Designing a minibinder against a DUF2442 domain-containing protein from Chloroflexota

Target sequence: MSTSSDNGQVTPQATGVRIAGNLLRIGLNDGRELKVWIDQAPWLKWLSGATPDQQERWSIEPQGFAVYWEDLDDGVEISHLLEMASANNATIELSLPPPGGGAEYERHVSS

Starting binder, 76 residues: EIFEKLAKYMNDEEFQEFIDELYQFFEENEGFPAEEILDAAFDQIVEGEEFSEEEEEEWRRLIPILYKFYLRRKQQ

Modelled complex:
């Protein structure tokens, strides 16, 4: 039924990563943010149990497909996180961008 | 790094199709030892292709990572 036929960019792409304590935050190219409570997700024990230096050495794979931790030889798949957030998984939260106080889509077509 | 080299060979649609096909392959071969599944996935990926020795080594590193992602989805 569902296919990747929308426009070739069905899944938002990771653009930035922060880890502070037990909260992993992944920024997406559409302005939303994934928040993952890595100490509450048993499948992320490999990350929550790592040293801060190991946690800091992440990379974003091309097309924003995944975030990978080289020292840990493991990572997280963005589409999977989004699916879990859509299923109301308590350890994963998807936030909308904060309100900007007025849409700032600049339509300056005149130069 | 390793995904960057693969992205040169595939646009976004091709990459998504590749991932979907690989996960299907893993699903179809549930029940076999992991080593056999990984070896078979590698053989299928390089079949008929002219990957360099370096590129083949990168596939051998990447495939187990993708298998971990697949298994993680099955457990969810």
């Amino acid at each position: 039924m569902s296919t990747s036929s929308d426009n070739g960019q069905v899944t938002p792409q990771a653009t930035g990563v922060r880890i502070a304590g037990n909260l992993l935050r992944i920024g997406l190219n559409d302005g939303r943010e994934l928040k993952v409570w890595i100490d509450q997700a048993p499948w992320l024990k490999w990350l929550s149990g790592a040293t801060p230096d190991q946690q800091e050495r992440w990379s974003i794979e091309p097309q924003g497909f995944a975030v990978y931790w080289e020292d840990l030889d493991d990572g997280v798949e963005i589409s999977h996180l989004l699916e879990m957030a859509s299923a109301n998984n308590a350890t994963i939260e998807l936030s909308l961008p904060p309100p900007g106080g007025g849409a700032e889509y600049e339509r300056h077509v005149s130069s | 790094e390793i995904f960057e080299k693969l992205a040169k060979y595939m646009n976004d649609e091709e990459f998504q199709e590749f991932i979907d096909e690989l996960y299907q392959f893993f699903e179809e071969n549930e029940g076999f030892p992991a080593e056999e599944i990984l070896d078979a996935a590698f053989d299928q990926i390089v079949e008929g292709e002219e990957f360099s020795e370096e590129e083949e080594e990168e596939w051998r590193r990447l495939i187990p990572i993708l298998y971990k992602f697949y298994l993680r989805r099955k457990q969810q």

The site includes the target's Glu61–Gln63 loop, strand residues Phe65 to Tyr68 and Asp73 to Glu77, and helical Ser79, His80 and Glu83. Phe65 borders the loop and strands. The binder meets this surface with its N-terminal loop and helices 1 and 3. All structures and outcomes here are model predictions, not experimental results. Each step alters the template, meaning the best design so far.

1. Q: Briefly, what do A7V and Q76K do to predicted binding? A: Essentially nothing, so the template stays. In the binder's N-terminal loop, Val7 rests on target Pro62 as alanine does. At its C-terminus, Gln76 only grazes target Trp43, His80 and Met84, and lysine finds no lasting partner.

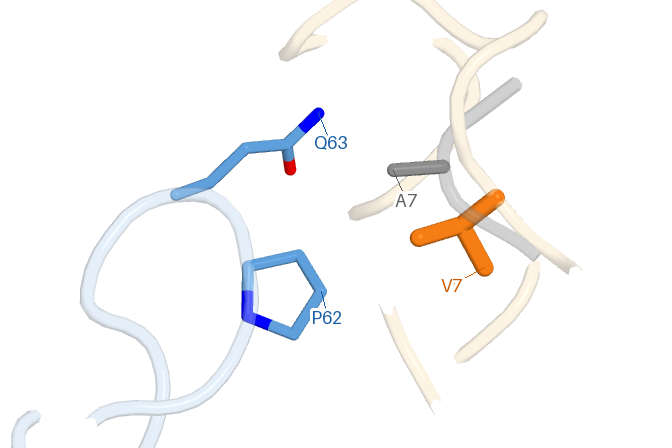
A7V beside target Pro62 and Gln63, with the old side chain gray, the new one orange and target residues blue. Dashes in these pictures mark polar contacts in a single prediction; a bond that most other predictions lack is treated as absent in the text.

2. Q: Up, down or flat: where do F15Y and F69G send predicted binding? A: Far down. In the template, binder Phe15 (helix 1) and Phe69 (helix 3) both lie against target Phe65. The variant has no reliable pose. Glycine removes a large nonpolar surface and tends to weaken helices, a plausible cause, though the added hydroxyl at 15 may contribute.

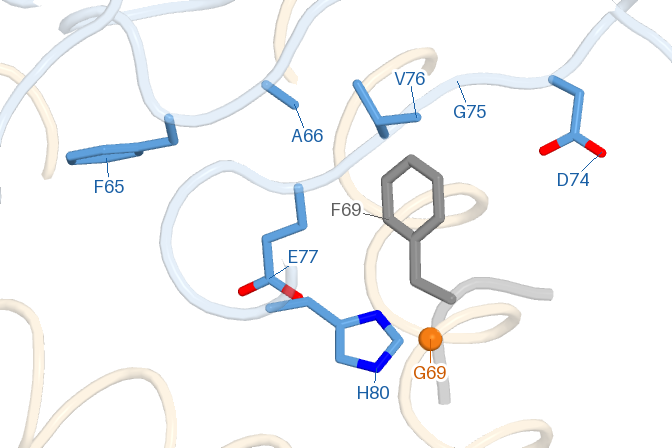
F69G with target Phe65, Ala66, Gly75 and Glu77.

3. Q: Rank D12P against the template: which is predicted to bind more strongly? A: The variant, by a wide margin, and it becomes the template. Binder Asp12 hydrogen-bonds to target Gln63, whereas proline packs against target Val10. The pose shifts: the binder's Met10 backbone bonds to target Gln63 and its Arg61 forms a salt bridge with target Glu61, while its Ile19 leaves target Phe65. Proline suits a helix's first turn and may steady the preceding loop.

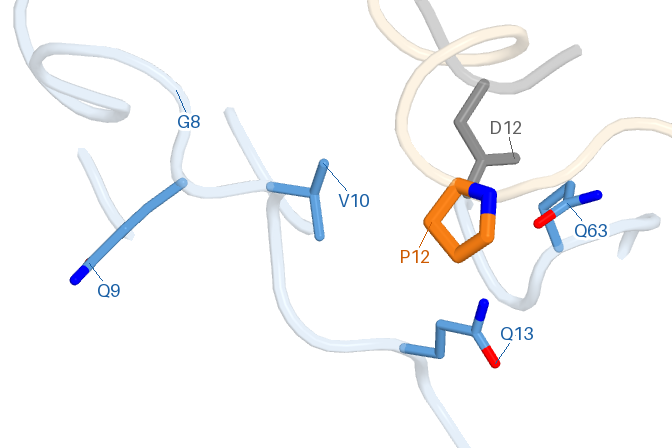
D12P with target Val10, Gln13 and Gln63.

4. Q: What is the predicted effect of L62I and Q76H? A: They impair binding greatly and are dropped. Leu62, on binder helix 3, touches target Pro62, but neither isoleucine nor the new terminal histidine keeps a contact. The binder moves and its Arg61 salt bridge breaks. Isoleucine's different branching may fit poorly here, though neither substitution is isolated.

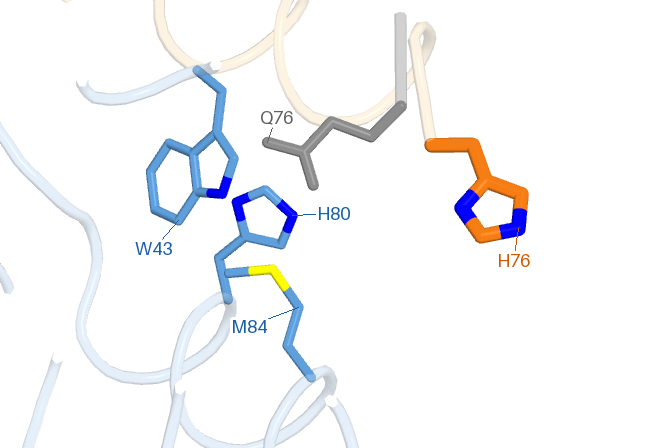
Q76H with target Trp43, His80 and Met84.

5. Q: Does predicted binding go up, down or stay flat with Q16H and I19L? A: Down. On binder helix 1, position 16 only brushes target Val10 with either side chain, and neither residue at 19 holds a contact. The contacts leave this loss unexplained.

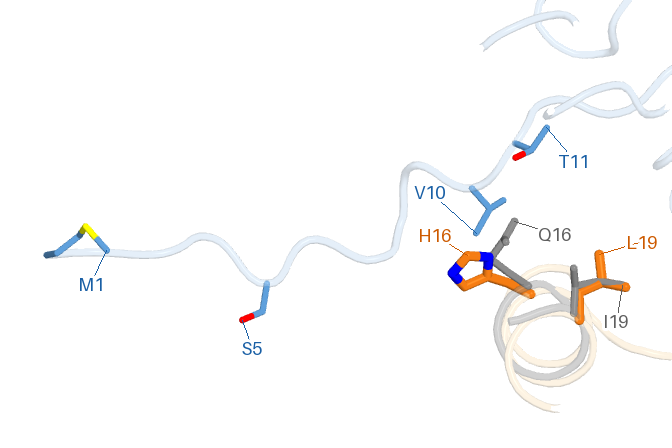
Q16H and I19L with target Val10 and Thr11.

6. Q: Which should bind more strongly, the template or a variant with A7V and E58W? A: The template is predicted to. Binder Val7 packs against target Pro62 and Gln63 but lacks alanine's backbone hydrogen bond to Gln63. Trp58, on binder helix 3, engages nothing. The pose shifts, undoing the Met10 and Arg61 bonds from step 3, so the added bulk seems a poor trade.

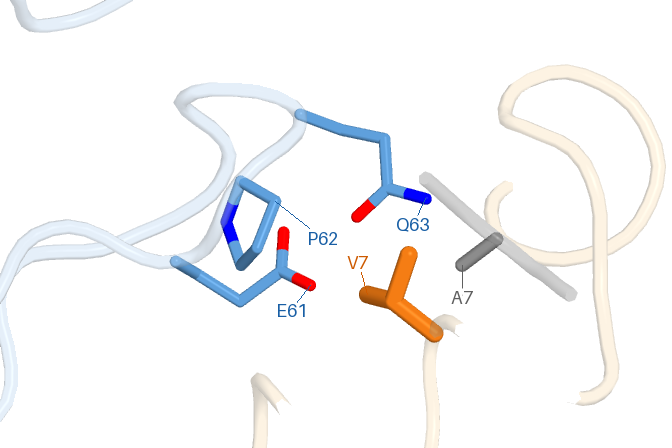
A7V with target Glu61, Pro62 and Gln63.

7. Q: In brief, how do A7V and F69M affect predicted binding? A: They impair it. Binder Val7 keeps its backbone bond to target Gln63 this time. Met69 covers target Phe65, Ala66, Gly75 and Val76 but, unlike phenylalanine, misses Glu77. The binder's Arg61 salt bridge also goes. Either substitution could be responsible.

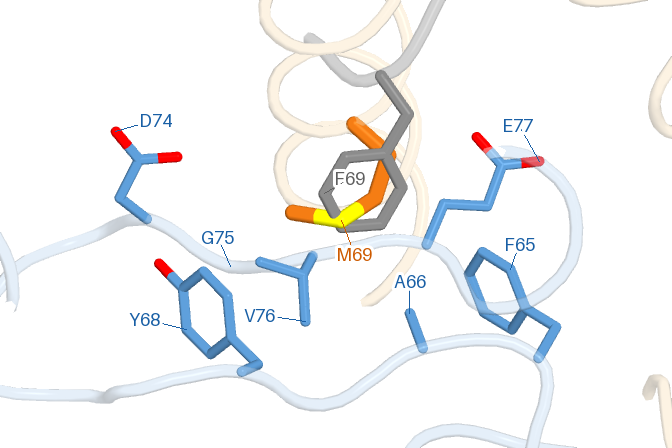
F69M with target Phe65, Ala66, Gly75, Val76 and Glu77.

8. Q: Up, down or flat for predicted binding with R61F and Q76S? A: Down. Binder Phe61 gives up arginine's salt bridge with target Glu61 and leans on target Tyr68 in a shifted pose. Binder Ser76 gains a hydrogen bond to target His80. The new contacts apparently do not repay the lost charge pair.

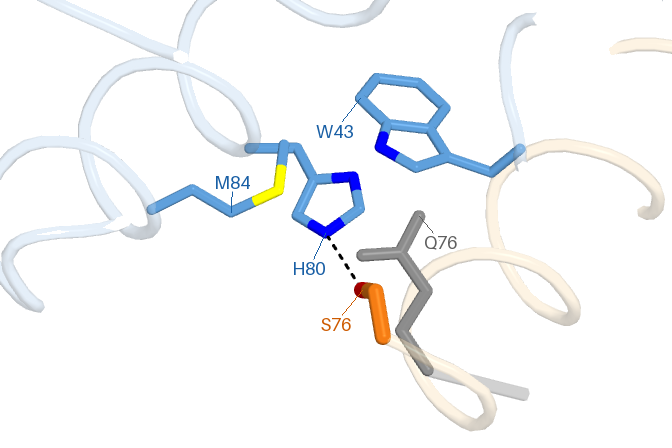
Q76S with target Trp43, His80 and Met84.

9. Q: How does A7F rank against the template? A: The template appears to bind more strongly. Binder Phe7 sits on target Pro62, but the pose moves and the backbones of binder residues 7 and 10 lose their bonds to target Gln63. A ring probably crowds a loop that needs to lie close.

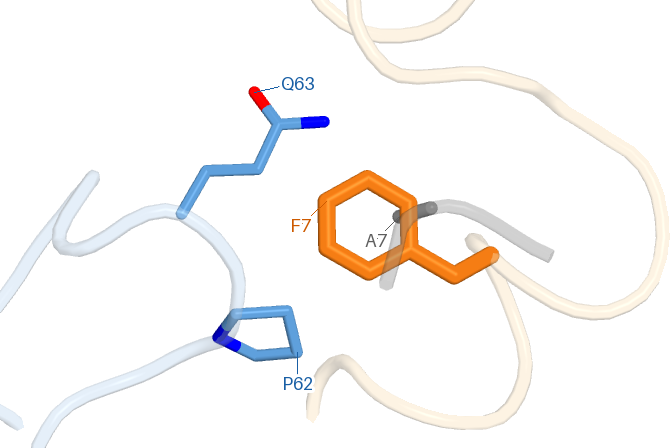
A7F with target Pro62 and Gln63.

10. Q: What do N11M and F15H do to predicted binding? A: They impair it severely. Met11 in the binder's loop loses asparagine's faint touch on target Gln63. Binder His15 hydrogen-bonds to target Glu61 instead of packing against Gln63 and Phe65. The pose shifts, and binder Leu66 also leaves target Phe65. A polar ring may suit this nonpolar patch badly, although the methionine's share is unknown.

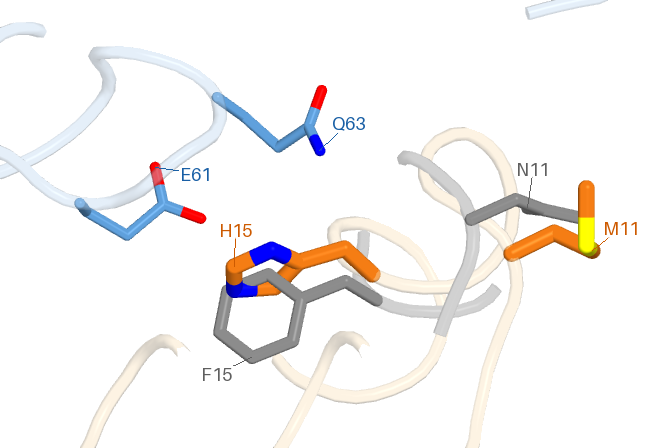
F15H and N11M near target Glu61 and Gln63, with the old binder laid onto the new pose.

11. Q: With R72E, is predicted binding up, down or flat? A: Down. Arg72, on binder helix 3, pairs with target Asp74, bonds to the Gly75 backbone and lies against Trp43 and His80. Glutamate loses all of this and sets a negative charge beside Asp74, so repulsion probably adds to the cost.

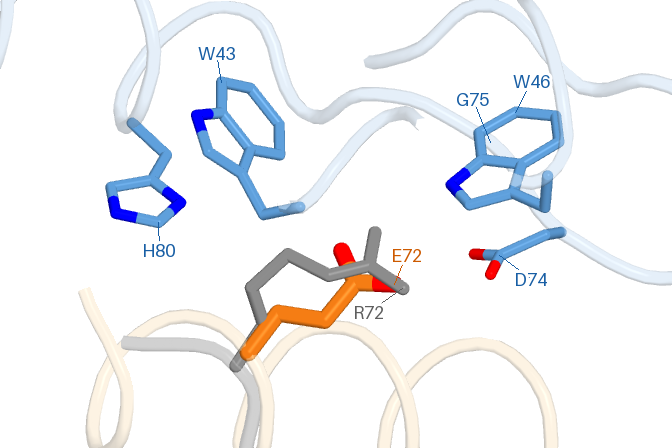
R72E with target Trp43, Asp74, Gly75 and His80.

12. Q: Rank the variant carrying Q16F and F69Y against the template. A: The template is predicted to bind far more strongly. Binder Phe16 reaches target Gln63 and Phe65, while binder Tyr69 keeps target Phe65, Ala66 and Gly75 but loses Val76 and Glu77. The pose shifts and the Met10 and Arg61 bonds break. The extra ring or the hydroxyl may be hard to accommodate.

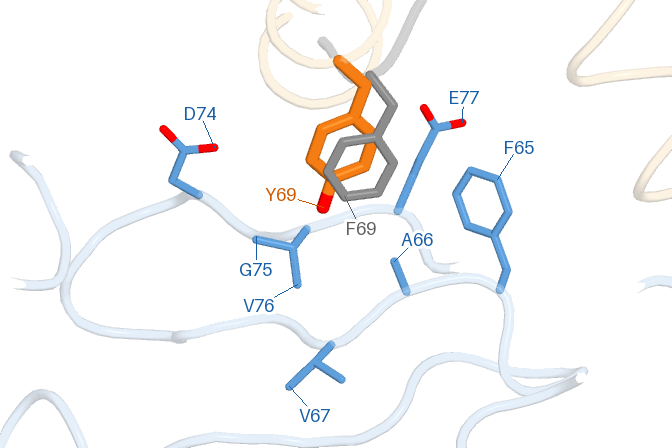
F69Y with target Phe65, Ala66, Gly75, Val76 and Glu77.

13. Q: Briefly, K8Y with K68H, and predicted binding? A: No real effect, and the template stands. Binder loop position 8 has no lasting contact either way. On helix 3, His68 trades lysine's hydrogen bond to the target's Asp73 backbone for one to Asp74, apparently an even exchange.

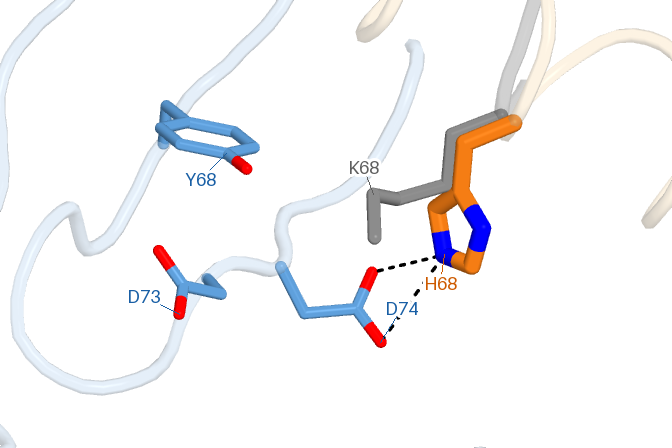
K68H with target Tyr68, Asp73 and Asp74.

14. Q: Up, down or flat: what is predicted for R73M and Q76V? A: Sharply down. Arg73, on binder helix 3, forms salt bridges with target Glu77 and Glu83 and a hydrogen bond to Ser79. Methionine keeps only the packing on target His80, binder Val76 holds nothing, and the pose shifts. Leaving this acidic patch without its positive partner is the likelier cause.

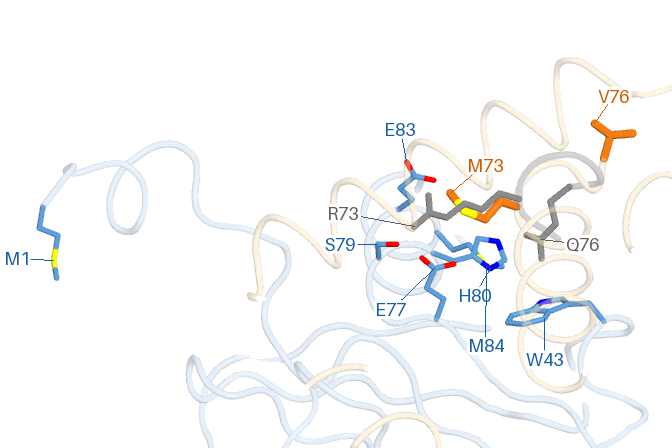
R73M and Q76V with target Glu77, Ser79, His80 and Glu83.

15. Q: Which is expected to bind more strongly, the template or a variant with E1S and F69L? A: The variant, which becomes the template. Binder position 1 has no steady partner before or after. Leu69 keeps target Phe65, Gly75 and Val76, gives up Ala66 and Glu77, and gains Tyr68. Binder Ile19 returns to target Phe65 and the Lys8 backbone bonds to target Gln63, though binder Arg72 loses some contacts. Leucine's compact shape may seat the helices better, but removing a negative charge near an acidic target could also help.

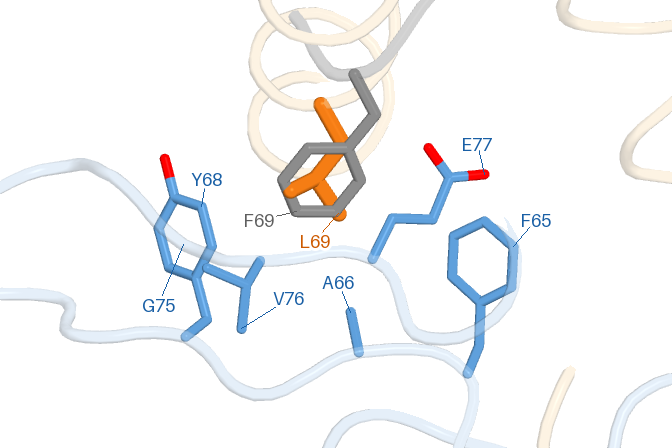
F69L with target Phe65, Tyr68, Gly75 and Val76.

16. Q: How do Y23F and Q76E change predicted binding? A: They impair it heavily. Tyr23, on binder helix 1, hydrogen-bonds to target Glu77, and without the hydroxyl the ring scarcely reaches it. Binder Gln76, now nestled against target Trp43, His80 and Met84, keeps only His80 as glutamate. Both the lost bond and the added negative charge are plausible causes.

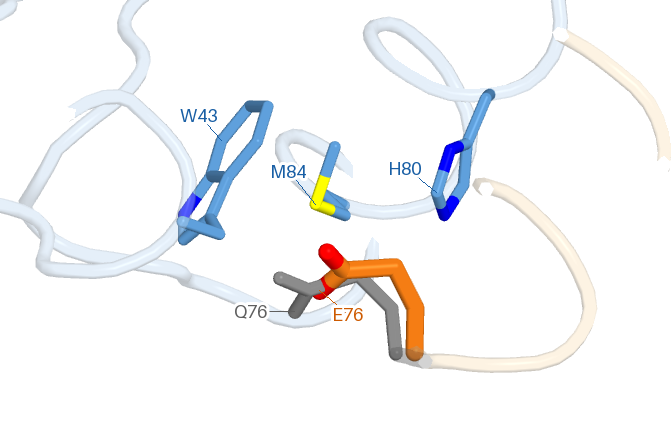
Q76E with target Trp43, His80 and Met84.

17. Q: Is predicted binding up, down or flat with I2Y and L66I? A: Up, and both are kept. Binder loop position 2 stays free of steady contacts, while Ile66 on helix 3 packs against target Phe65 as leucine does. The contacts do not account for the gain.

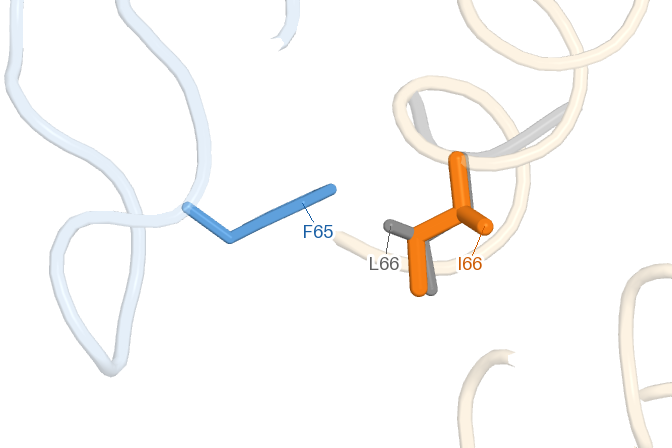
L66I with target Phe65.

The best design carries E1S, I2Y, D12P, L66I and F69L, and is predicted to bind far better than the start, with a confidently modelled interface.

Final sequence: SYFEKLAKYMNPEEFQEFIDELYQFFEENEGFPAEEILDAAFDQIVEGEEFSEEEEEEWRRLIPIIYKLYLRRKQQ

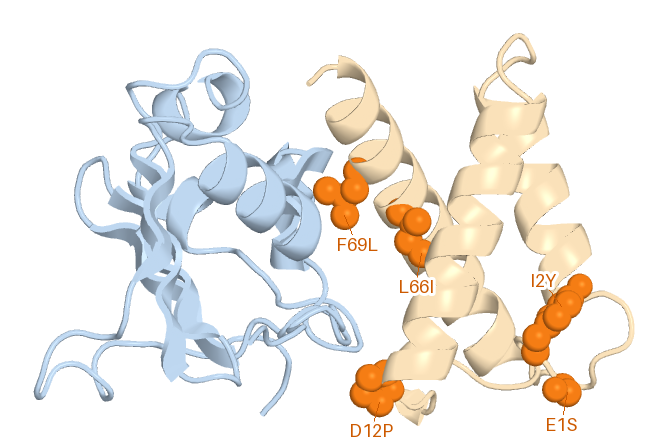
The final complex, with the target pale blue, the binder pale orange and side chains that differ from the start as orange spheres.

The predictions favor a nonpolar cluster around target Phe65, supplied by binder Phe15, Ile19, Ile66 and Leu69, with Leu62 on neighboring target Pro62. They favor proline at binder position 12 and a small residue at 7, in a loop whose backbone bonds to target Gln63.

Around this core, they favor positive or hydrogen-bonding partners for the target's acids: binder Arg61 for target Glu61, Lys68 (or histidine) and Arg72 for target Asp74, Arg73 for target Glu77 and Glu83, and the Tyr23 hydroxyl for target Glu77.

The clearest things to avoid are a bulky ring at binder position 7 and a negative charge at 72. On weaker evidence from paired substitutions, the predictions also disfavor polar rings at 15, glycine or tyrosine at 69, and removal of Arg61, Arg73 or the Tyr23 hydroxyl.